# Antibody Fv variants against peroxisomal protein 2

The target is peroxisomal protein 2 from Schizosaccharomyces pombe.

Target sequence: MTHNTMLQRFNGLLEPTHLYIVSVVAYSACNRPDKISGIAKEAMEHVGPSIYPKLREALVKSSPLVGFPRTINSLREMTTNIPPPFPDEFARAADADIDTGKRGKIYFEKTYGKVTQRVLRSMQSSSLDLANIALDYAYGKVLSFNEVVSPLETSLMIIAALVPQDVNPQLRGHLKGALNHGATKEQVMSARNIALEISKECGIQFKGDIETL

Starting Fv, with its heavy chain (HC) and light chain (LC) each numbered sequentially: VH: EVQLVQSGAEVKKPGSSVKVSCKASGYRFSDRAISWVRQAPGQGLEWMGVIIPIGGAANYAQKFQGRVTITADESTSTAYMELSSLRSEDTAVYYCARDLAWGHDYFDYWGQGTLVTVSS VL: NFMLTQPHSVSESPGKTVTISCTRSSGSIADHYVQWYQQRPGSAPTTVIYEVNQRPSGVPDRFSGSIDSSSNSASLTISGLKTEDEADYYCQSYDHSNSEMVFGGGTKLTVL

Predicted structure:
């Protein structure tokens, strides 16, 4: 049986906006930028043009997890094949006037809750610089900016980015972290399962079972 | 089925070293840490250290720093704890335990224990 | 750093309810997770409560965990006591400043 749309393929697992965010990021993480424009077109037809800036921001936010090369290619595929319905802007322009390092720390602490310091020290034990870059860059400048893609939507995006990478320790933290950002258990498991099915379609070979809640 | 199977009991002289193994099965070894916990006869549980699977990083309780070395061999899914300069006070049952690590701070599975006796 | 203090022993009759306390010496216990492990004589410990009040699969719902901020303590409560519950019980928390797991001293539960 052939499914023509993401909505048909994953019927009822997530609301449409969440489904499209998870889908574009999962394909981006699988290095399948060729899939992005078709999903973005479906999203605009079903949800409307207001979803386009959300999908673009979700891909931008995925860059610390997916890496810049795959993110650049995914964004290029979307913008080249589907003209943006609105002018592009510096979404983070107002960040120049705030302490993004503090915002990132608060976001990191909400993600990990009571185990925040154990996670931080685990990164520091390998590299002080990486731990600082994760807090200041990944959390501070990227993930904690939530005016376009919400904390809940960001958490589902993170799950979609991590599943194809076969990184169960980090995935476990973010499955639980998604609950801390207001996702339901059903939303978390749906995001994980959609990303897993996309990964299998893309030929990703997993070395073991992918983490669950 | 997750299992942690430890090496057999050992009798050691003071001043020597002991190396206890912990073979993990039923899960991907790199996904979880292994902690070591000891229990002297009639006493409580005492955490010794942990090996974190990615990068092979170990962290030790301050009490054991300089005497304990914790390692892992991913190819055999086996963690090791080596305790040097043994004293009679080191007589204990030594447990390995699966430590969920990243995002968590508890153990979910325990090995059967290895009795190490240090006789003077 | 901190210590976790448990009563040395507690006893109660089958069918009754027992509560084992775990008092944290410094820092608010409400800001940290507390785990509980059961160790029957001659056996390895097993996890009965994690993250304050969560039960692993296979642990009966008569085991429960709680926090009391006013006494700065955690509690393990076992209702409907059975003779098989006779064991040593340890609380555990993580010491973030020293990066160490800290255990309480243990409580021997006797079911009379």
């Amino acid at each position: 049986m052939t499914h023509n749309t993401m909505l048909q393929r994953f019927n009822g697992l997530l609301e449409p906006t969440h489904l499209y965010i998870v889908s574009v990021v999962a394909y981006s993480a699988c290095n399948r930028p060729d899939k992005i424009s078709g999903i973005a077109k479906e999203a605009m037809e079903h949800v409307g043009p207001s979803i386009y800036p959300k999908l673009r921001e979700a891909l931008v936010k995925s860059s610390p997890l997916v890496g810049f090369p795959r993110t650049i290619n995914s964004l290029r595929e979307m913008t080249t094949n589907i003209p943006p319905p609105f002018p592009d802007e510096f979404a983070r322009a107002a960040d120049a006037d705030i302490d993004t390092g503090k915002r990132g720390k608060i976001y990191f602490e909400k993600t990990y809750g009571k185990v925040t310091q154990r996670v931080l020290r685990s990164m520091q034990s390998s590299s002080l610089d990486l731990a600082n870059i994760a807090l200041d860059y990944a959390y501070g400048k990227v993930l904690s900016f939530n005016e376009v893609v919400s904390p809940l939507e960001t958490s589902l995006m993170i799950i979609a980015a991590l599943v194809p990478q076969d990184v169960n320790p980090q995935l476990r933290g973010h499955l639980k972290g998604a609950l801390n950002h207001g996702a339901t258990k059903e939303q978390v498991m749906s995001a994980r399962n959609i990303a897993l099915e996309i990964s299998k379609e893309c030929g990703i070979q997993f070395k073991g079972d992918i983490e669950t809640l | 089925e997750v299992q942690l199977v430890q090496s057999g009991a050992e009798v050691k002289k003071p001043g020597s070293s002991v190396k206890v193994s912990c073979k993990a099965s039923g899960y991907r070894f790199s996904d979880r840490a292994i902690s070591w916990v000891r229990q002297a006869p009639g006493q409580g549980l005492e955490w010794m250290g942990v090996i974190i699977p990615i990068g092979g990083a170990a962290n030790y309780a301050q009490k054991f720093q300089g005497r304990v070395t914790i390692t892992a061999d991913e190819s055999t899914s086996t963690a090791y704890m080596e305790l040097s300069s043994l004293r009679s006070e080191d007589t204990a049952v030594y447990y390995c335990a699966r430590d969920l690590a990243w995002g968590h701070d508890y153990f979910d599975y325990w090995g059967q224990g290895t009795l190490v006796t240090v006789s003077s | 750093n901190f210590m976790l203090t448990q009563p040395h022993s507690v006893s109660e009759s089958p069918g009754k309810t027992v509560t084992i306390s775990c008092t944290r010496s410094s820092g608010s216990i409400a800001d940290h997770y507390v785990q509980w492990y059961q160790q029957r004589p001659g056996s390895a410990p097993t996890t009965v409560i994690y993250e304050v009040n969560q039960r692993p699969s296979g642990v009966p719902d008569r085991f429960s965990g709680s926090i009391d901020s006013s006494s700065n303590s955690a509690s393990l409560t076992i209702s409907g006591l059975k003779t098989e519950d006779e064991a040593d019980y340890y609380c555990q928390s993580y010491d973030h400043s020293n990066s160490e797991m800290v255990f309480g001293g243990g409580t021997k539960l006797t079911v009379l």

Every structure and binding outcome here comes from computation, not from experiment.

## Trial 1: LC Asp31Gln and LC Tyr94Gln

LC Asp31 in CDR-L1 only grazes target Lys114, while LC Tyr94 in CDR-L3 rests against target Arg118. Changing both to glutamine is predicted to be severely damaging, so the starting design stays.

The model cannot place this variant reliably, leaving no new contacts to interpret. Losing an aromatic face beside the arginine is a plausible cause, but neither mutation is tested alone.

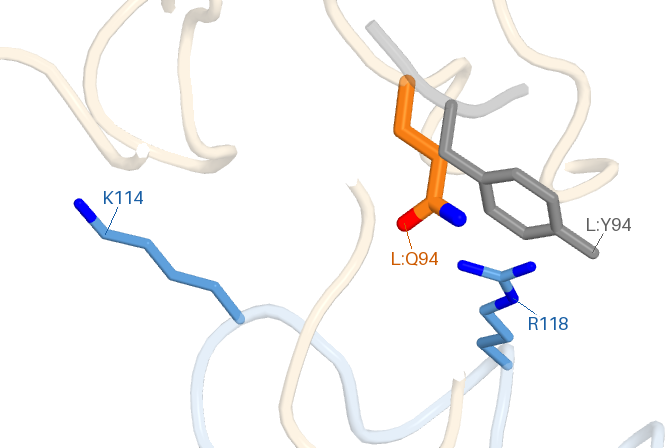
LC Tyr94Gln near target Lys114 and Arg118, with the old side chain gray, the new one orange and target residues blue. Here and below, any dashes link polar atoms that lie close in one sampled model; the text counts only contacts that most of the models share.

## Trial 2: HC Ile54Leu

HC Ile54 in CDR-H2 makes marginal contact with target Pro169. Leucine is predicted to be tolerated, with no gain, and is not kept.

The leucine finds no consistent partner, and HC Asp105 loses its contact with target Val115. Position 54 is probably too peripheral for such a conservative swap to matter.

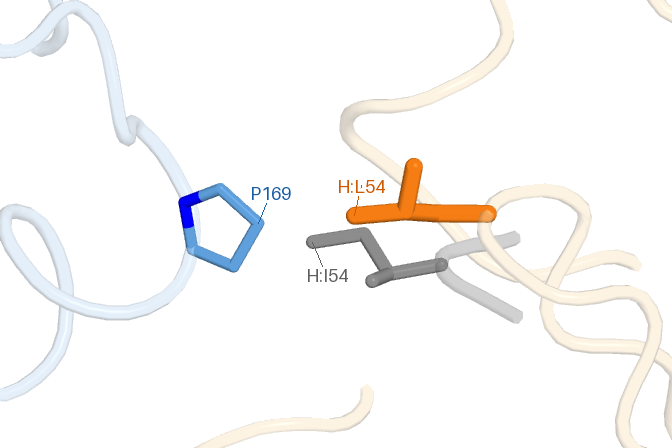
HC Ile54Leu beside target Pro169.

## Trial 3: LC His96Asn

In CDR-L3, LC His96 lies against target Gln117 and hydrogen-bonds to the backbone of target Lys114, while its own backbone bonds to target Arg121. With asparagine, the Fv is more likely to bind, by the model, and becomes the best design so far.

Asparagine keeps the Gln117 contact but neither hydrogen bond, and HC His104 gains contact with target Lys176. A smaller residue may let the loops settle better, though the contacts do not clearly explain the gain.

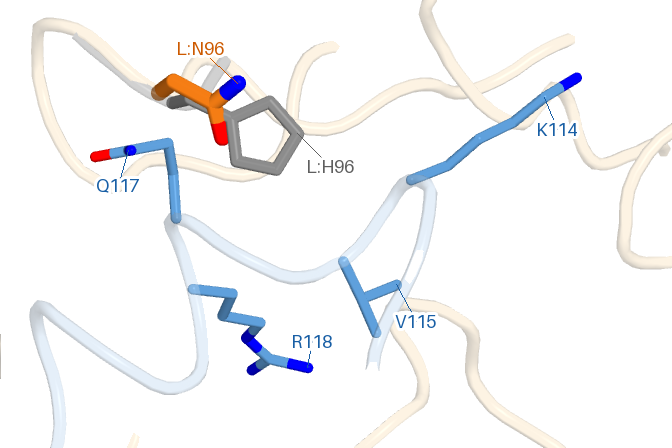
LC His96Asn with target Lys114, Val115, Gln117 and Arg118.

## Trial 4: LC Ser99Gln

LC Ser99, also in CDR-L3, just reaches target Arg121. By the model, glutamine makes the Fv far less likely to bind, and it is dropped.

Glutamine packs against Arg121 and some contacts appear elsewhere, but target Arg172 loses its packing with HC Arg32 and its backbone hydrogen bonds with HC Asp31 and Leu100. This suggests a shift across the interface, although it need not be the cause of the penalty.

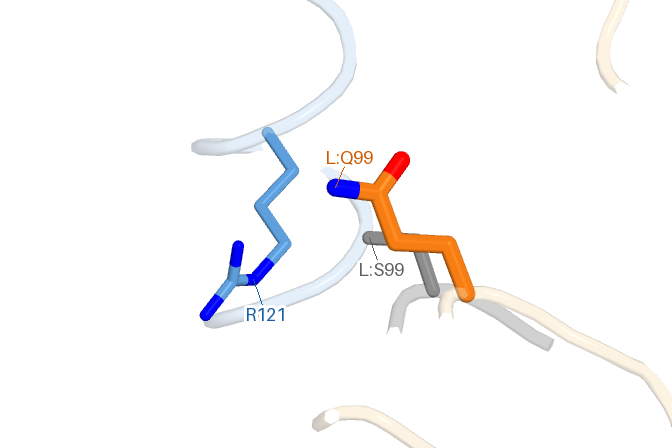
LC Ser99Gln beside target Arg121.

## Trial 5: HC Ala101Tyr and LC Ala30Asp

HC Ala101 in CDR-H3 brushes target Arg118, and LC Ala30 in CDR-L1 makes a backbone hydrogen bond to target Lys114. The pair of mutations is predicted to be tolerated, but brings no advantage and is set aside.

The tyrosine reaches target Pro169, while the aspartate loses the backbone bond and forms no salt bridge with Lys114. Elsewhere, new LC hydrogen bonds accompany lost packing by HC His104 and Asp105, so gains and losses may cancel.

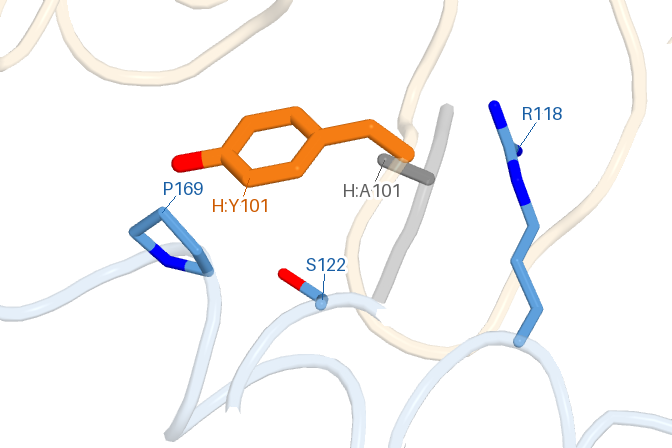
HC Ala101Tyr with target Arg118, Ser122 and Pro169.

## Trial 6: HC His104Glu and LC Ser99Phe

HC His104 in CDR-H3 lies against target Arg172 and Lys176 and makes a backbone hydrogen bond to target Arg118. LC Ser99 skims target Arg121. The double mutant is about as likely to bind, by the model, and is not adopted.

Glutamate adds salt bridges to Arg172 and Lys176, and phenylalanine leans on Arg121. The Arg172 contacts lost in trial 4 disappear again. Either the new interactions compensate, or those losses do not explain the earlier penalty.

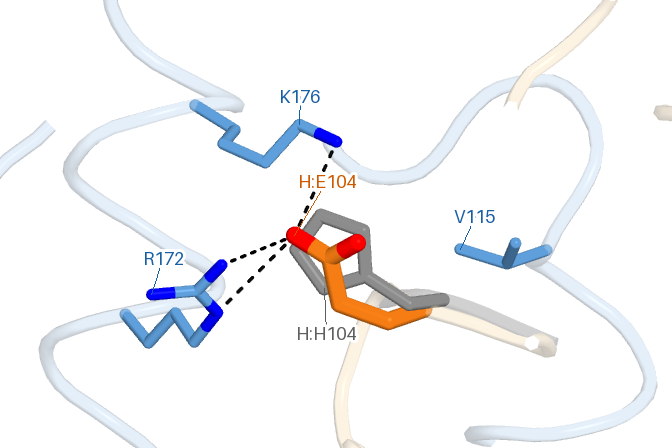
HC His104Glu with target Val115, Arg172 and Lys176.

## Trial 7: HC Arg32Tyr and LC Ser99His

HC Arg32 in CDR-H1 forms a salt bridge with target Glu211 but presses against target Arg172, another positive charge. LC Ser99 has only its faint contact with target Arg121. Together, the mutations are predicted to be strongly advantageous, and both enter the best design so far.

Tyrosine still packs against Arg172 and hydrogen-bonds to Glu211, while histidine both contacts Arg121 and hydrogen-bonds to it. Relief of charge repulsion and a better partner for Arg121 are both plausible reasons, and their shares cannot be separated.

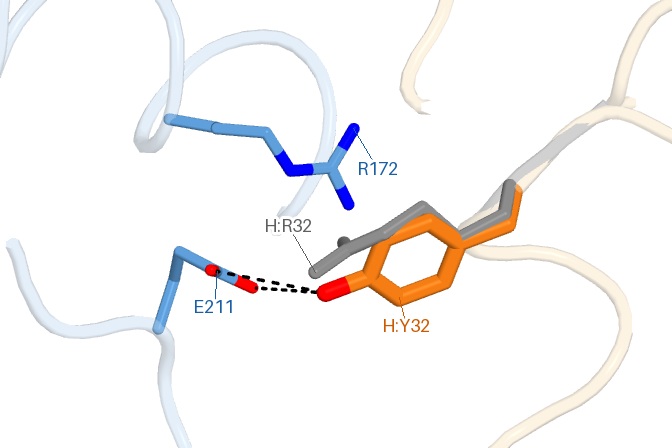
HC Arg32Tyr with target Arg172 and Glu211.

## Trial 8: HC His104Tyr

HC His104 still touches target Arg172 and Lys176, with its backbone bonded to target Arg118. Tyrosine leaves the Fv about equally likely to bind, by the model, so histidine stays.

The new ring preserves those contacts, which probably explains the tie. HC Ala101 gains a backbone bond to Arg118, while LC Tyr33 loses its bond to Lys176 and HC Trp102 its packing against target Tyr112.

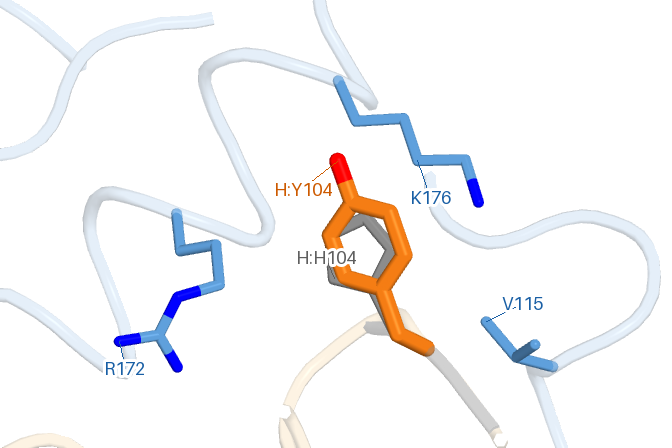
HC His104Tyr with target Val115, Arg172 and Lys176.

## Trial 9: LC Met101Gln

LC Met101 in CDR-L3 sits at the edge of contact with target Arg118. The polar replacement is predicted to be tolerated, without benefit, and is not carried forward.

Glutamine hardly engages Arg118 either, and the contacts gained and lost along CDR-H3 seem to balance.

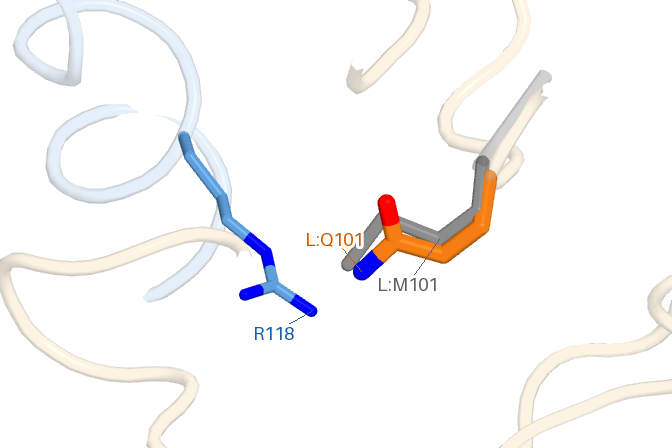
LC Met101Gln beside target Arg118.

## Trial 10: HC His104Trp

This mutation enlarges the ring that HC His104 presents to target Arg172 and Lys176. It is predicted to be highly damaging and is rejected.

Tryptophan keeps the local contacts, but nearby HC Trp102 loses its hold on target Tyr112 and Val119, despite new hydrogen bonds elsewhere. Since tyrosine is tolerated here, the bulkier indole may be enough to displace its neighbor.

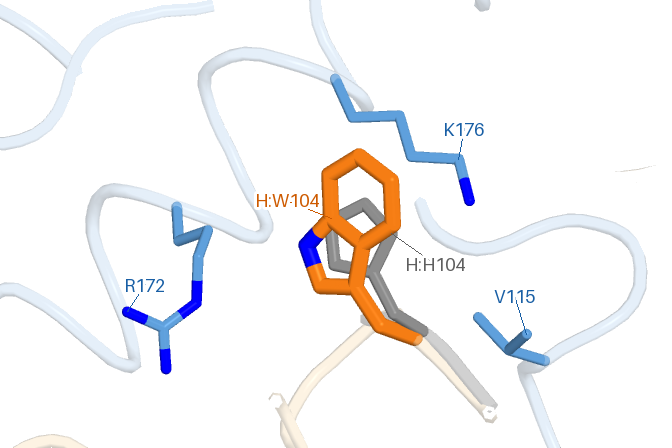
HC His104Trp with target Val115, Arg172 and Lys176.

## Trial 11: HC Trp102Phe

HC Trp102 in CDR-H3 hydrogen-bonds to target Tyr112 and nestles among target Tyr112, Val119, Ser122, Met123, Pro169 and Gln170. The phenylalanine variant is slightly more likely to bind, by the model, and becomes the best design so far.

Of those partners only Pro169 remains, but a hydrogen bond forms between the backbones of HC Phe102 and target Gly173. The smaller ring may let the loop sit closer to that helix, narrowly outweighing the lost packing.

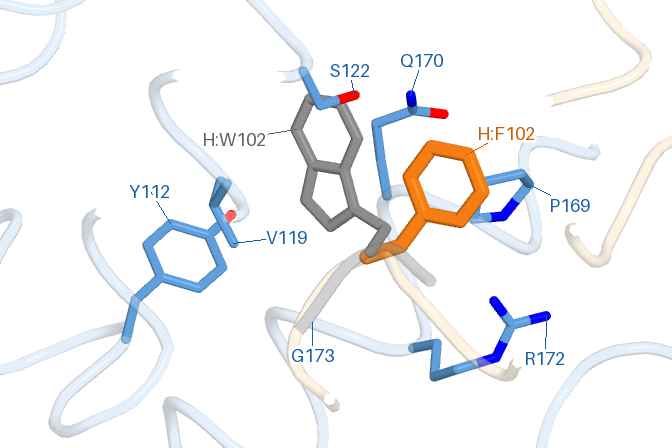
HC Trp102Phe with target Tyr112, Val119, Ser122, Pro169, Gln170, Arg172 and Gly173.

## Trial 12: LC His32Trp

LC His32 in CDR-L1 has only glancing contact with target Lys114. Tryptophan here is predicted to be damaging and is discarded.

The larger ring engages Lys114 no better. HC Arg28 gains contact with target Gly208, but the bond between HC Phe102 and target Gly173 disappears, which may account for the decline.

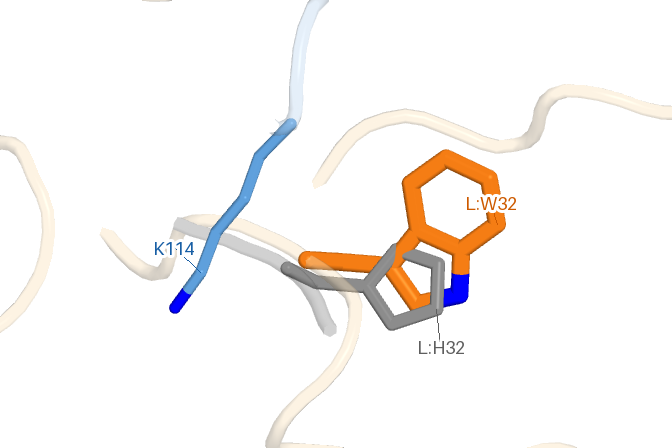
LC His32Trp beside target Lys114.

## Trial 13: HC Leu100Trp and HC Ala101His

In CDR-H3, HC Leu100 packs against target Arg172 and makes a backbone hydrogen bond to it, while HC Ala101 lightly touches target Arg118 and Arg172. With both enlarged, the Fv is less likely to bind, by the model, so neither mutation is kept.

The backbone bond from position 100 moves to Arg118, and the histidine contacts Arg118 and makes a backbone bond to Arg172. HC Phe102 again loses target Gly173, suggesting that the added bulk rearranges the loop.

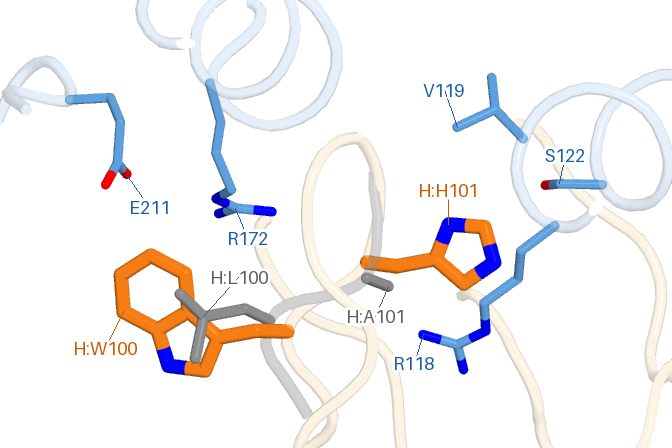
HC Leu100Trp and Ala101His with target Arg118, Val119, Ser122, Arg172 and Glu211.

## Trial 14: HC His104Glu

Glutamate is now tried alone in place of HC His104, which lies against target Arg172 and Lys176. The mutation is predicted to be damaging, and histidine remains.

Glutamate forms a salt bridge with Lys176, as does HC Asp105 with target Arg118. However, Lys176 loses hydrogen bonds with HC Gly103 and LC Tyr33, and HC Phe102 loses its bond to target Gly173. The charge pairs apparently fail to repay these losses. Trial 6 had a different background and a second mutation, which may explain its milder outcome.

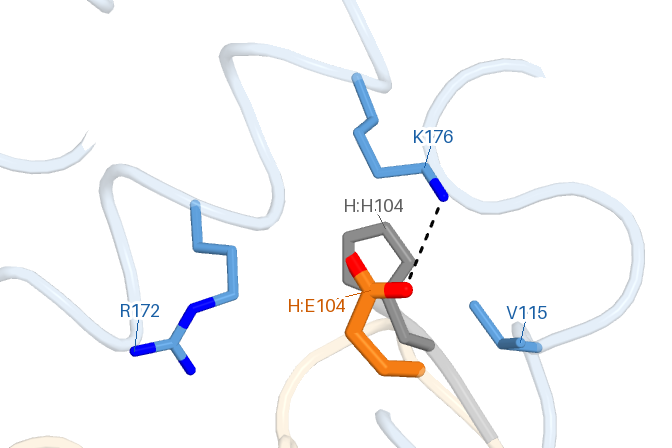
HC His104Glu with target Val115, Arg172 and Lys176.

## The final design and what the target wants

The best design overall carries HC Arg32Tyr, HC Trp102Phe, LC His96Asn and LC Ser99His. By the model, it is far more likely to bind than the start, and its interface is confidently predicted.

Final sequence: VH: EVQLVQSGAEVKKPGSSVKVSCKASGYRFSDYAISWVRQAPGQGLEWMGVIIPIGGAANYAQKFQGRVTITADESTSTAYMELSSLRSEDTAVYYCARDLAFGHDYFDYWGQGTLVTVSS VL: NFMLTQPHSVSESPGKTVTISCTRSSGSIADHYVQWYQQRPGSAPTTVIYEVNQRPSGVPDRFSGSIDSSSNSASLTISGLKTEDEADYYCQSYDNSNHEMVFGGGTKLTVL

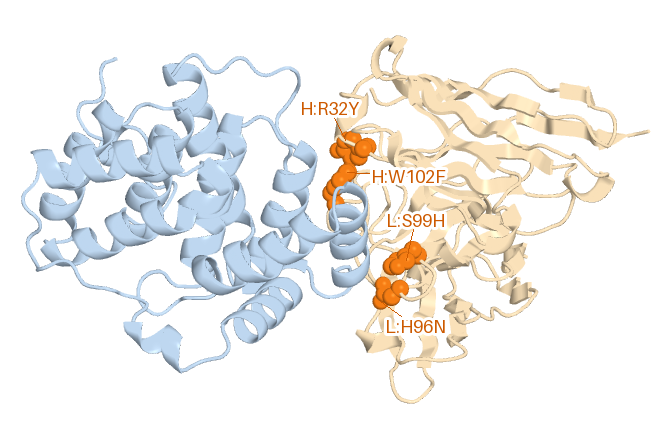
The final complex, with the target pale blue, the binder pale orange and side chains that differ from the start as orange spheres.

The site is rich in positive charge, and the predictions favor meeting it with neutral rings and a few well-placed acids. HC Tyr32 lies against target Arg172, while LC Tyr33, Tyr94 and His99 meet target Lys176, Arg118 and Arg121, respectively. Salt bridges join HC Asp99 to target Arg118, LC Glu51 to target Lys176 and HC Arg28 to target Asp166, though no trial mutates them.

In CDR-H3, the predictions favor histidine or tyrosine at HC 104 and, slightly, phenylalanine over tryptophan at HC 102, with backbone bonds to target Arg172, Gly173 and Lys176 intact. They also prefer asparagine to histidine at LC 96.

They disfavor tryptophan at HC 104 or LC 32, enlarging HC 100 and 101 together, glutamine at LC 99, and paired glutamines at LC 31 and 94. Even on this basic surface, an added acid is best avoided where it displaces existing hydrogen bonds.